# Fitting a minibinder to a Chloroflexota transcriptional regulator

How can a small protein cover a surface that mixes acidic side chains, which are costly to strip of water, with nonpolar patches, exposed backbone and a proline-rich loop? This site on a transcriptional regulator from Chloroflexota poses that problem to a 65-residue minibinder.

Target sequence: MTTPSANTTSLTRQITIEAPAATVFKYLIDPDLMCTWMGQACVFEPFEGGEYRCEINENIVAGGKVLEVVQDEKIVYTFGWEGGENPVTVGSSRVEITLEESGGSTLVNLFHSELVAAVEEHGGGWDHYLARLAIAAAGGDAGPDPVANPPADA

Starting binder: MRRRIRMNKEEAEKFLKFFPRLYFEVEEKDGYITVTSDESRGFLKFLLYLEFGYNYFFSPVFEDD

Folding the sequences together gives this model.
Amino acid sequence: MTTPSANTTSLTRQITIEAPAATVFKYLIDPDLMCTWMGQACVFEPFEGGEYRCEINENIVAGGKVLEVVQDEKIVYTFGWEGGENPVTVGSSRVEITLEESGGSTLVNLFHSELVAAVEEHGGGWDHYLARLAIAAAGGDAGPDPVANPPADA
Amino acid sequence: MRRRIRMNKEEAEKFLKFFPRLYFEVEEKDGYITVTSDESRGFLKFLLYLEFGYNYFFSPVFEDD
């Protein structure tokens, strides 16, 4: 358990996905599956100290370090944006995702904490991406991400 | 609900070029550009943050209906 710093804020989100926790978990930690709902080039090294990196498009990259991985139950990683002028810098905030399976469905809890700025904006982003996760992890097709680059050979 | 965001011409050009996969209606009025979208307010705030949060030069204004 961690305590957020005094001059930060946090957000929470909760969704139910029609898939087992083991399936949802794969979409959280396997870079190829991550790219079906968030990112076009991703890194996730599933151990403490591993790299997290998500290229949402060529100009927009999130990065951080993996802090904790509990198989099929939980991931924690640091989060921020590359680019130097963004106040939520790489490593400056914390994302915790927990999974609770019931029947054939999984309750996903997301807690994004230690945000120095832009809490509403990050909430809007997570609403977009969690909706895509729910589709992809349940076996559907989330489709092209409107934030990503156009297809290369269109 | 449709959302409207007022920008200057330079900001609108950057915003529209940055998200070419999204549809926006664009109206020029009194020296500014109004960008209209069917996307949610939260998602639009996310997009504005992605484009302009790096530079700190931008203050778009939502003009709610």

All structures and binding effects here are computed rather than measured, so they may be mistaken. Each mutant is made from the current lead, the best design so far, and compared with it. Residues belong to the binder unless labelled as the target's.

## F18E and F46H

Q: F18 in helix 1 rests on target I60, and F46 in helix 2 lies against target E121, G124, G125 and Y129. Is F18E with F46H harmful or helpful?

A: Very harmful, apparently: the prediction finds no reliable binding pose. Both mutations put polar groups where nonpolar rings meet the target, so either could be responsible.

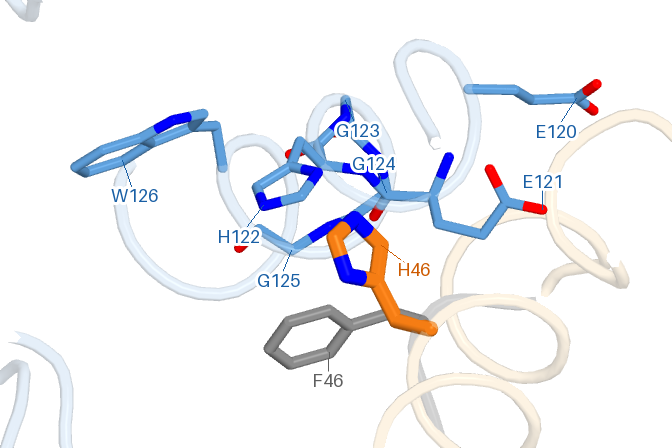
F46H laid onto the earlier design's pose near target E121, G124 and G125, with the old side chain gray, the new one orange and target residues blue. In every panel, a dashed line is a polar contact in that particular model; some don't hold up in repeat predictions, and the text doesn't count them.

## R41L and F43E

Q: In helix 2, R41 grazes target E120, while F43 sits against target H128 and V147. How do R41L and F43E affect recognition of the target?

A: Predicted recognition suffers badly, and no convincing complex forms. A likely cause is the carboxylate placed beside nonpolar target V147, though losing the arginine may contribute.

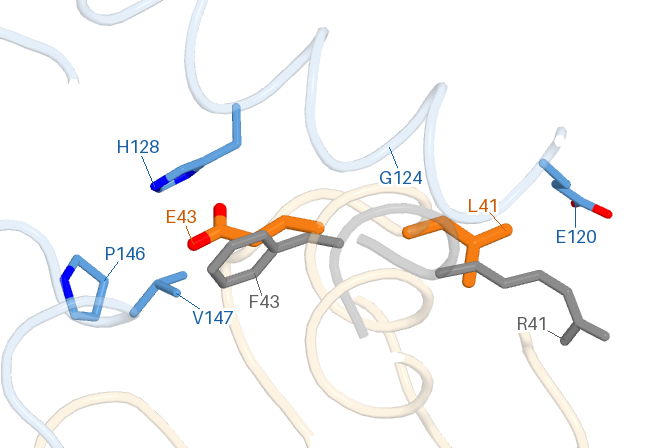
F43E and R41L with target E120, H128 and V147.

## G42N, K45Q, L47F and N55G

Q: K45 in helix 2 forms salt bridges with target E120 and E121. G42, L47 and N55 brush target G124, V147 and E85, respectively. What's the binding verdict on G42N, K45Q, L47F and N55G?

A: Unfavorable: much weaker predicted binding, with no dependable placement. Glutamine lacks lysine's charge, and the larger side chains at 42 and 47 may crowd the interface.

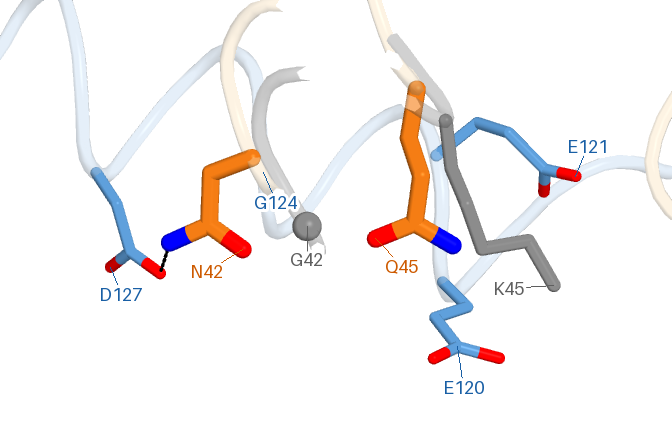
K45Q and G42N with target E120, E121 and G124.

## F19W, L22E, Y49R and Y56H

Q: Loop residues F19 and L22 touch target V147 and P146, respectively. Y49 in helix 2 nestles among target W81, N86, A118, E121 and H122, hydrogen-bonding to that asparagine, while Y56 has no lasting contact. Are F19W, L22E, Y49R and Y56H a help, a hindrance or neither?

A: A major hindrance in the prediction, which cannot settle on a pose. Charged side chains at 22 and 49 probably substitute poorly for nonpolar packing.

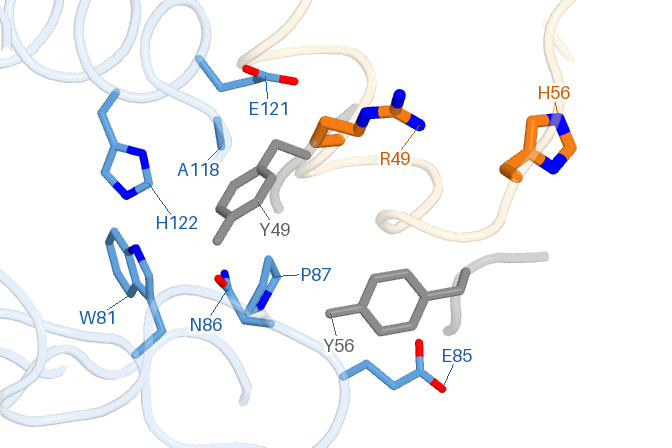
Y49R and Y56H with target W81, N86, E121 and H122.

## G42S, K45Y, Y49L and L50Y

Q: Along helix 2, G42 skims target G124, K45 pairs with target E120 and E121, Y49 fills the pocket beside target W81, and L50 meets target I60 and W81. Are G42S, K45Y, Y49L and L50Y harmful or helpful?

A: Very harmful, by prediction, and the binder's position becomes uncertain. Lost charge at 45, a missing ring at 49 and extra bulk at 50 are all plausible causes.

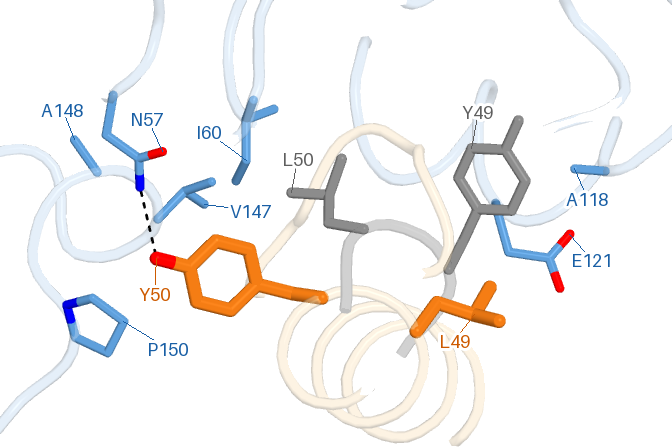
Y49L and L50Y with target I60, A118 and E121.

## K17R, F18M and Y49F

Q: In helix 1, K17 has no stable target partner and F18 leans on target I60. The hydroxyl-bearing Y49 hydrogen-bonds to target N86. What do K17R, F18M and Y49F do to recognition?

A: Predicted recognition improves, and this mutant becomes the current lead. F49 keeps the tyrosine's packing partners without the hydrogen bond, suggesting that the ring matters more than the hydroxyl. M18 only grazes target N57, N59 and I60, R17 stays unengaged, and R21 leaves target P151. These contacts do not explain the gain.

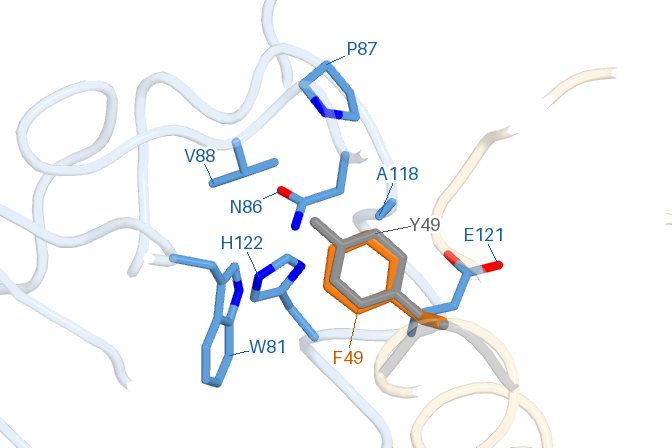
Y49F among target W81, N86, A118, E121 and H122.

## P20A, L22F, G42S and E51L

Q: In the loop, P20 rests on target P150 and L22 on target P146. In helix 2, G42 just reaches target G124 and E51 has no regular partner. What's the binding verdict on P20A, L22F, G42S and E51L?

A: Favorable: stronger predicted binding, so all four join the current lead. F22 spans target P146 and V147, S42 meets target E120, and R41 gains a salt bridge to that glutamate. R21 now lies against target N149, which A20 brushes. F19 loses its packing with target V147, and L51 remains unengaged. Broader coverage at 22 and the added charge pair may both help.

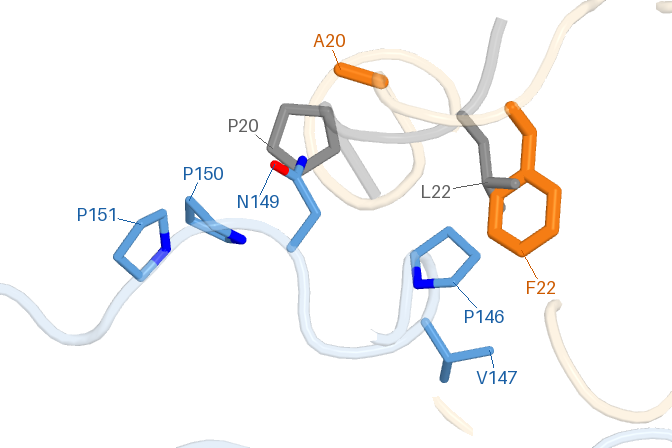
L22F and P20A with target P146, V147, N149 and P150.

## S42Y, F46K, F49H and G53K

Q: S42 contacts target E120, F46 and F49 both press against target W81 and E121, and loop residue G53 skims target E85 and N86. Are S42Y, F46K, F49H and G53K a help, a hindrance or neither?

A: A large predicted hindrance, leaving no trustworthy pose. Nearby target acids apparently cannot compensate for exchanging two phenyl rings for charged or polar groups, although the other mutations may also interfere.

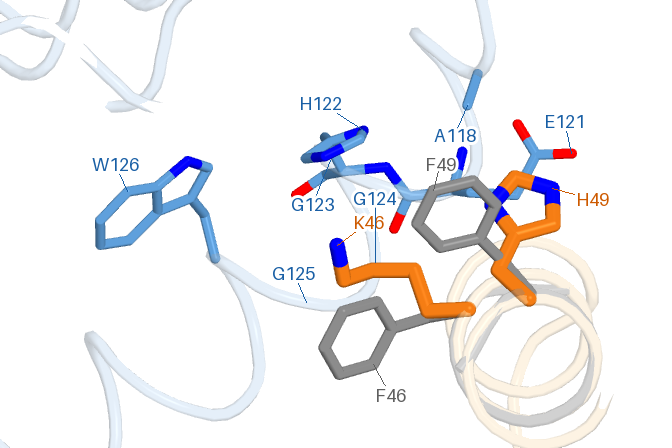
F49H and F46K laid onto the earlier design's pose near target A118, E121, H122 and G125.

## R21Y, F22L and R41P

Q: R21 lies along target P146 and N149, F22 covers target P146 and V147, and R41 pairs with target E120. Are R21Y, F22L and R41P harmful or helpful?

A: Very harmful, the prediction suggests. Y21 keeps the arginine's partners, but L22 loses target V147 and P41 loses the salt bridge. Two contacts gained by the current lead thus disappear, and proline may also disturb helix 2.

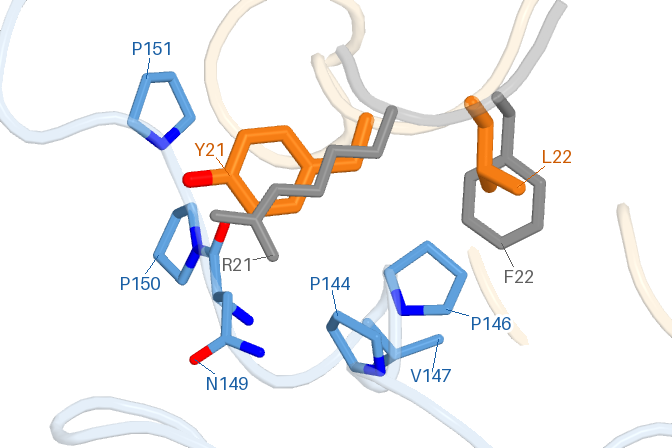
R21Y and F22L with target P146, V147 and N149.

## A20S, F22Y and Y56H

Q: A20 lightly touches target N149, F22 sits on target P146 and V147, and Y56 in helix 3 now packs against and hydrogen-bonds to target E121. How do A20S, F22Y and Y56H affect recognition?

A: Predicted recognition suffers. S20 gains a backbone hydrogen bond with target P146, and M18, F19 and Y23 pick up packing. However, Y22 and H56 disengage, R21 loses its packing and R41 its salt bridge. The loop seems to shift, perhaps because a hydroxyl at 22 suits the nonpolar patch poorly.

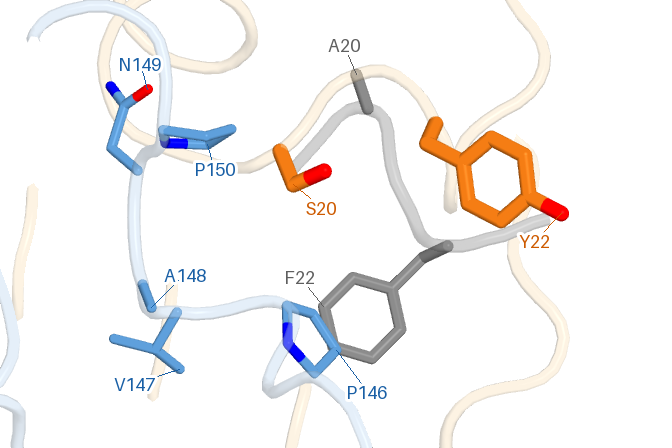
A20S and F22Y with target P146, V147 and N149.

## F19D, F22K, F46E and F49S

Q: F19 grazes target V147 and N149, F22 covers target P146 and V147, and F46 and F49 share target W81 and E121. What's the binding verdict on F19D, F22K, F46E and F49S?

A: Unfavorable: far weaker predicted binding, with no credible docking arrangement. Removing four rings probably strips away much of the hydrophobic interface, and E46 may repel target E121.

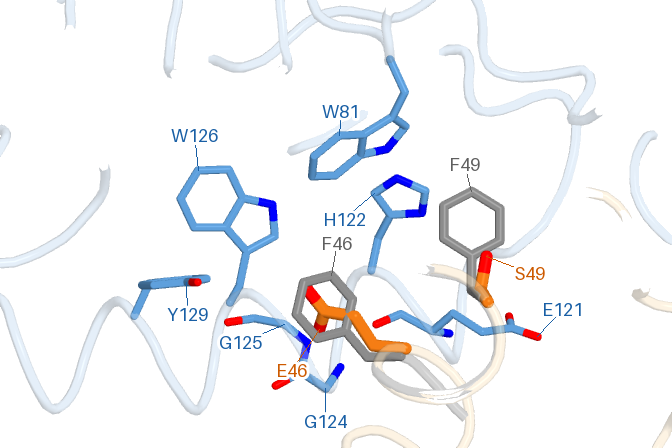
F46E and F49S laid onto the earlier design's pose near target W81, E121 and Y129.

## R21I, R41Y, S42H and L47I

Q: R21 contacts target P146 and N149, R41 and S42 engage target E120, and L47 rests on target V147. Are R21I, R41Y, S42H and L47I a help, a hindrance or neither?

A: A severe hindrance, as modelled, and the pose is unresolved. Bulky rings replace a charge pair and a small side chain near target E120, while isoleucine's branch close to the backbone may fit poorly at 21 or 47.

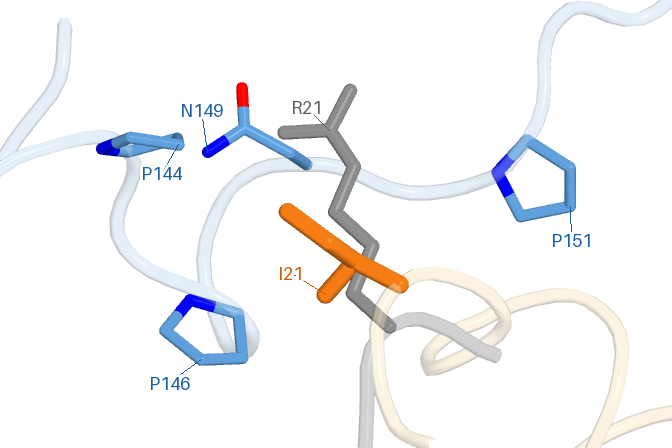
R21I with target P144, P146, N149 and P151.

## R21A and F49K

Q: R21 runs alongside target P146 and N149, and F49 sits among target W81, N86, A118, E121 and H122. Is R21A with F49K harmful or helpful?

A: Very harmful, apparently, with no firm pose predicted. Alanine is probably too short to maintain the loop packing. Lysine could in principle pair with target E121, but it offers no flat face to the pocket.

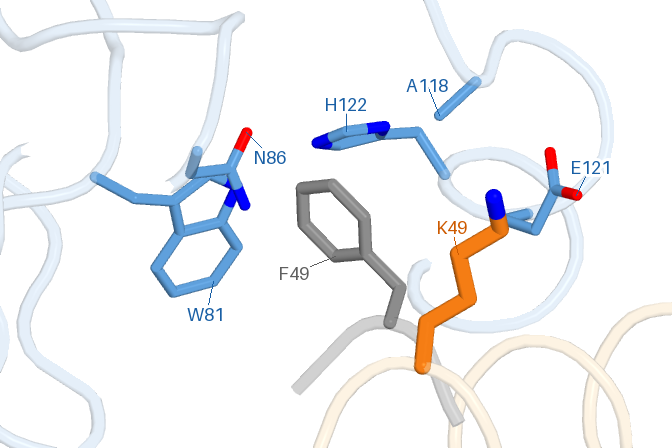
F49K with target W81, N86, A118, E121 and H122.

## L47V and N55T

Q: L47 in helix 2 meets target V147, and N55 in helix 3 hydrogen-bonds to target E85. What effect do L47V and N55T have on recognition?

A: Predicted recognition suffers greatly. V47 scarcely reaches target V147, and T55 loses the hydrogen bond. R21 and F22 come off target P146, although F19 gains that contact and F49 reaches target P87. Both mutations look conservative, but shorter reach and beta-branching, which helices tend to disfavor, could explain the cost.

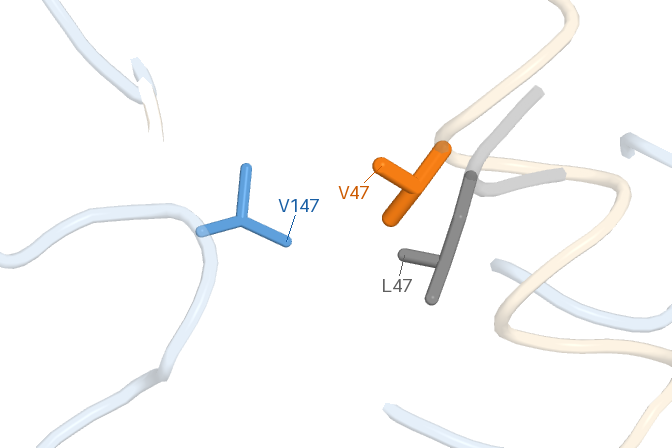
L47V beside target V147.

## M18L, F46H, Y56E and F57A

Q: The backbone of M18 hydrogen-bonds to target N149, and F46 contacts target W81, E121, G125 and Y129. Y56 hydrogen-bonds to target E121, which F57 brushes. Are M18L, F46H, Y56E and F57A a help, a hindrance or neither?

A: A hindrance, by prediction. H46 hydrogen-bonds to the backbone of target E121 and lies over target G124 and G125, but loses both aromatic partners. L18 grazes target N57 and I60, E56 and A57 are disengaged, and Y54 gains target A118. The new contacts probably fail to repay those lost at 46 and 56.

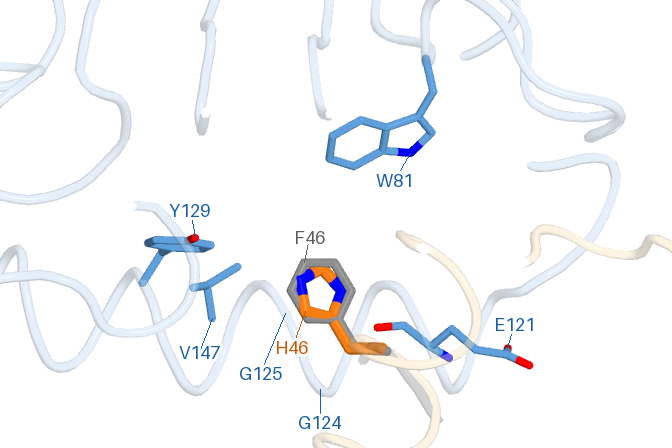
F46H with target W81, E121, G124, G125 and Y129.

## T36I and V61T

Q: Neither T36 in strand 3 nor V61 in a loop keeps contact with the target. What is the verdict on T36I and V61T: help, hindrance or neither?

A: A predicted help, and both are carried into the current lead. Neither new residue engages the target, so contacts do not explain the result. An effect on the binder's own fold is one possibility.

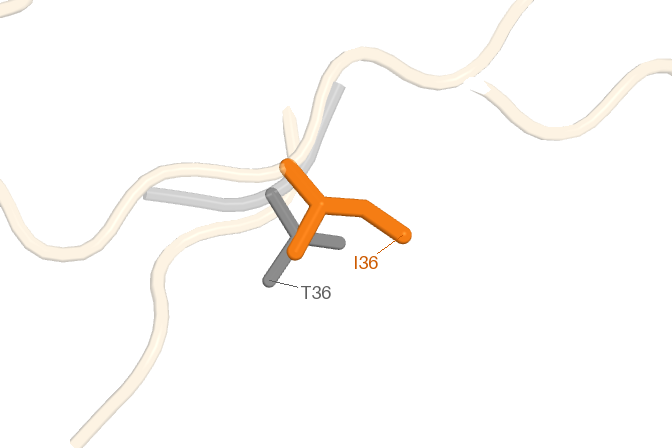
T36I, with no target residue close enough to be drawn.

## F57R, F58D and S59I

Q: F57 in helix 3 only skims target E121, while its neighbor F58 and loop residue S59 have no lasting target contacts. Are F57R, F58D and S59I harmful or helpful?

A: Harmful, the model suggests. None of the new side chains holds onto the target. L47 gains packing with target V147, but K45 loses its salt bridge to target E121. The two rings may help position nearby interface residues.

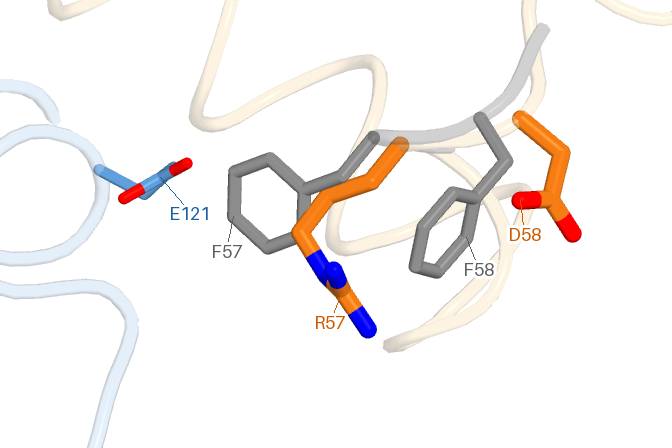
F57R and F58D with target E121.

## M18K and F49W

Q: In the current lead, M18 rests on target I60 and F49 occupies the pocket beside target W81 and H122. How do M18K and F49W change recognition?

A: Predicted recognition suffers. W49 keeps the pocket contacts and adds target V88, but Y56 loses its packing against target E121. K18 trades target I60 for a backbone hydrogen bond to target N149. The larger ring may displace a neighbor, or the loss of nonpolar contact at 18 may be responsible.

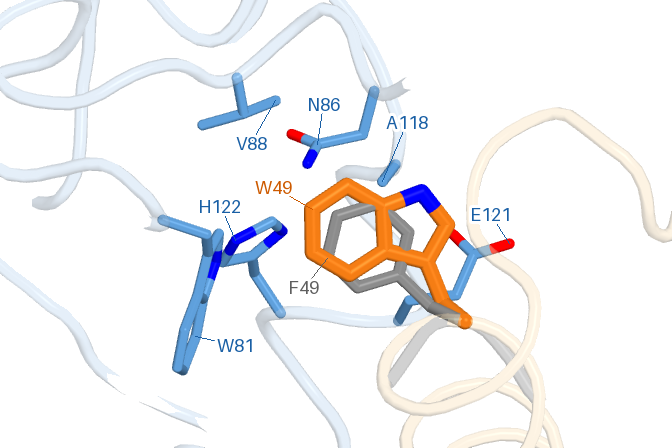
F49W with target W81, N86, V88 and H122.

## R21F, R41A, K45Y and Y54R

Q: R21 touches target P146 and N149, R41 pairs with target E120, and K45 bridges target E120 and E121. Y54 in helix 3 rests on target P87 and shares a backbone hydrogen bond with target E85. What's the binding verdict on R21F, R41A, K45Y and Y54R?

A: Unfavorable: much weaker predicted binding. F21 adds target P150 and Y45 still touches both glutamates, but the salt bridges from 41 and 45 vanish. R54 merely brushes target E85 and N86, and Y56 loses its packing. Contact without charge complementarity is likely a poor match for this acidic patch.

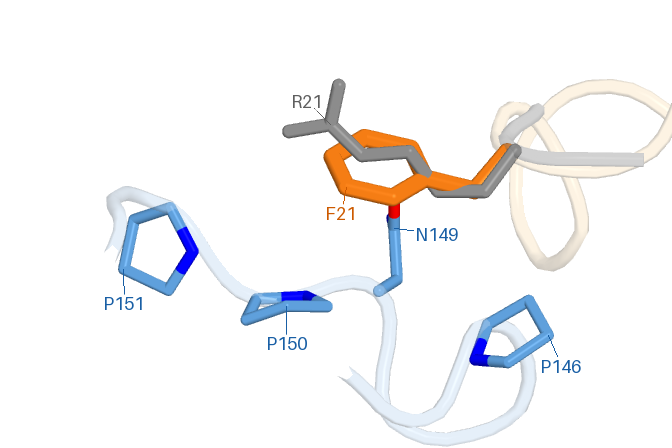
R21F with target P146, N149, P150 and P151.

## What this target wants from a binder

The best design carries K17R, F18M, P20A, L22F, T36I, G42S, Y49F, E51L and V61T. It is predicted to be far better than the start, and its interface is modelled with confidence.

Final binder: MRRRIRMNKEEAEKFLRMFARFYFEVEEKDGYITVISDESRSFLKFLLFLLFGYNYFFSPTFEDD

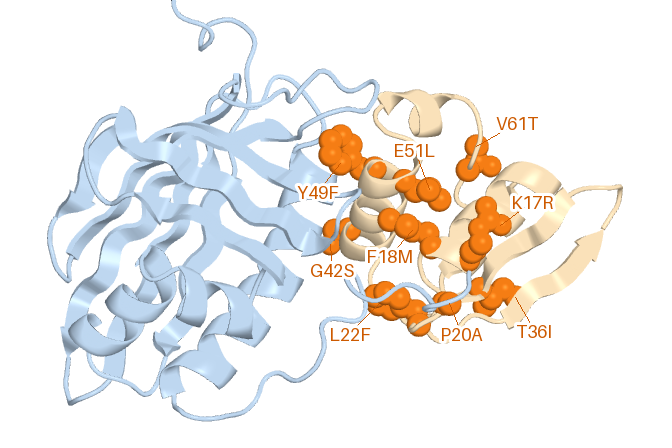
The whole final complex, with the target pale blue, the binder pale orange and side chains that differ from the start as orange spheres.

The predictions favor a nonpolar face on helix 2: F43 against target H128 and V147, F46 over target G125 and Y129, F49 beside target W81 and H122, and L50 on target I60 and W81. Alongside it, they favor positive charges at 41 and 45 to meet target E120 and E121.

Around this core, they favor R21 and a phenyl ring at 22 against the target's proline-rich loop, a nonpolar residue at 18, and leucine at 47. Helix 3 supplies hydrogen bonds, from the Y54 backbone and N55 to target E85, and from Y56 to target E121.

Every mutant combines mutations, so these preferences are inferences. With that caution, the predictions argue against charged or strongly polar replacements at 22, 43, 46 and 49, tryptophan at 49, neutral residues at 41 and 45, beta-branching at 47 and 55, and removal of the rings in helix 3.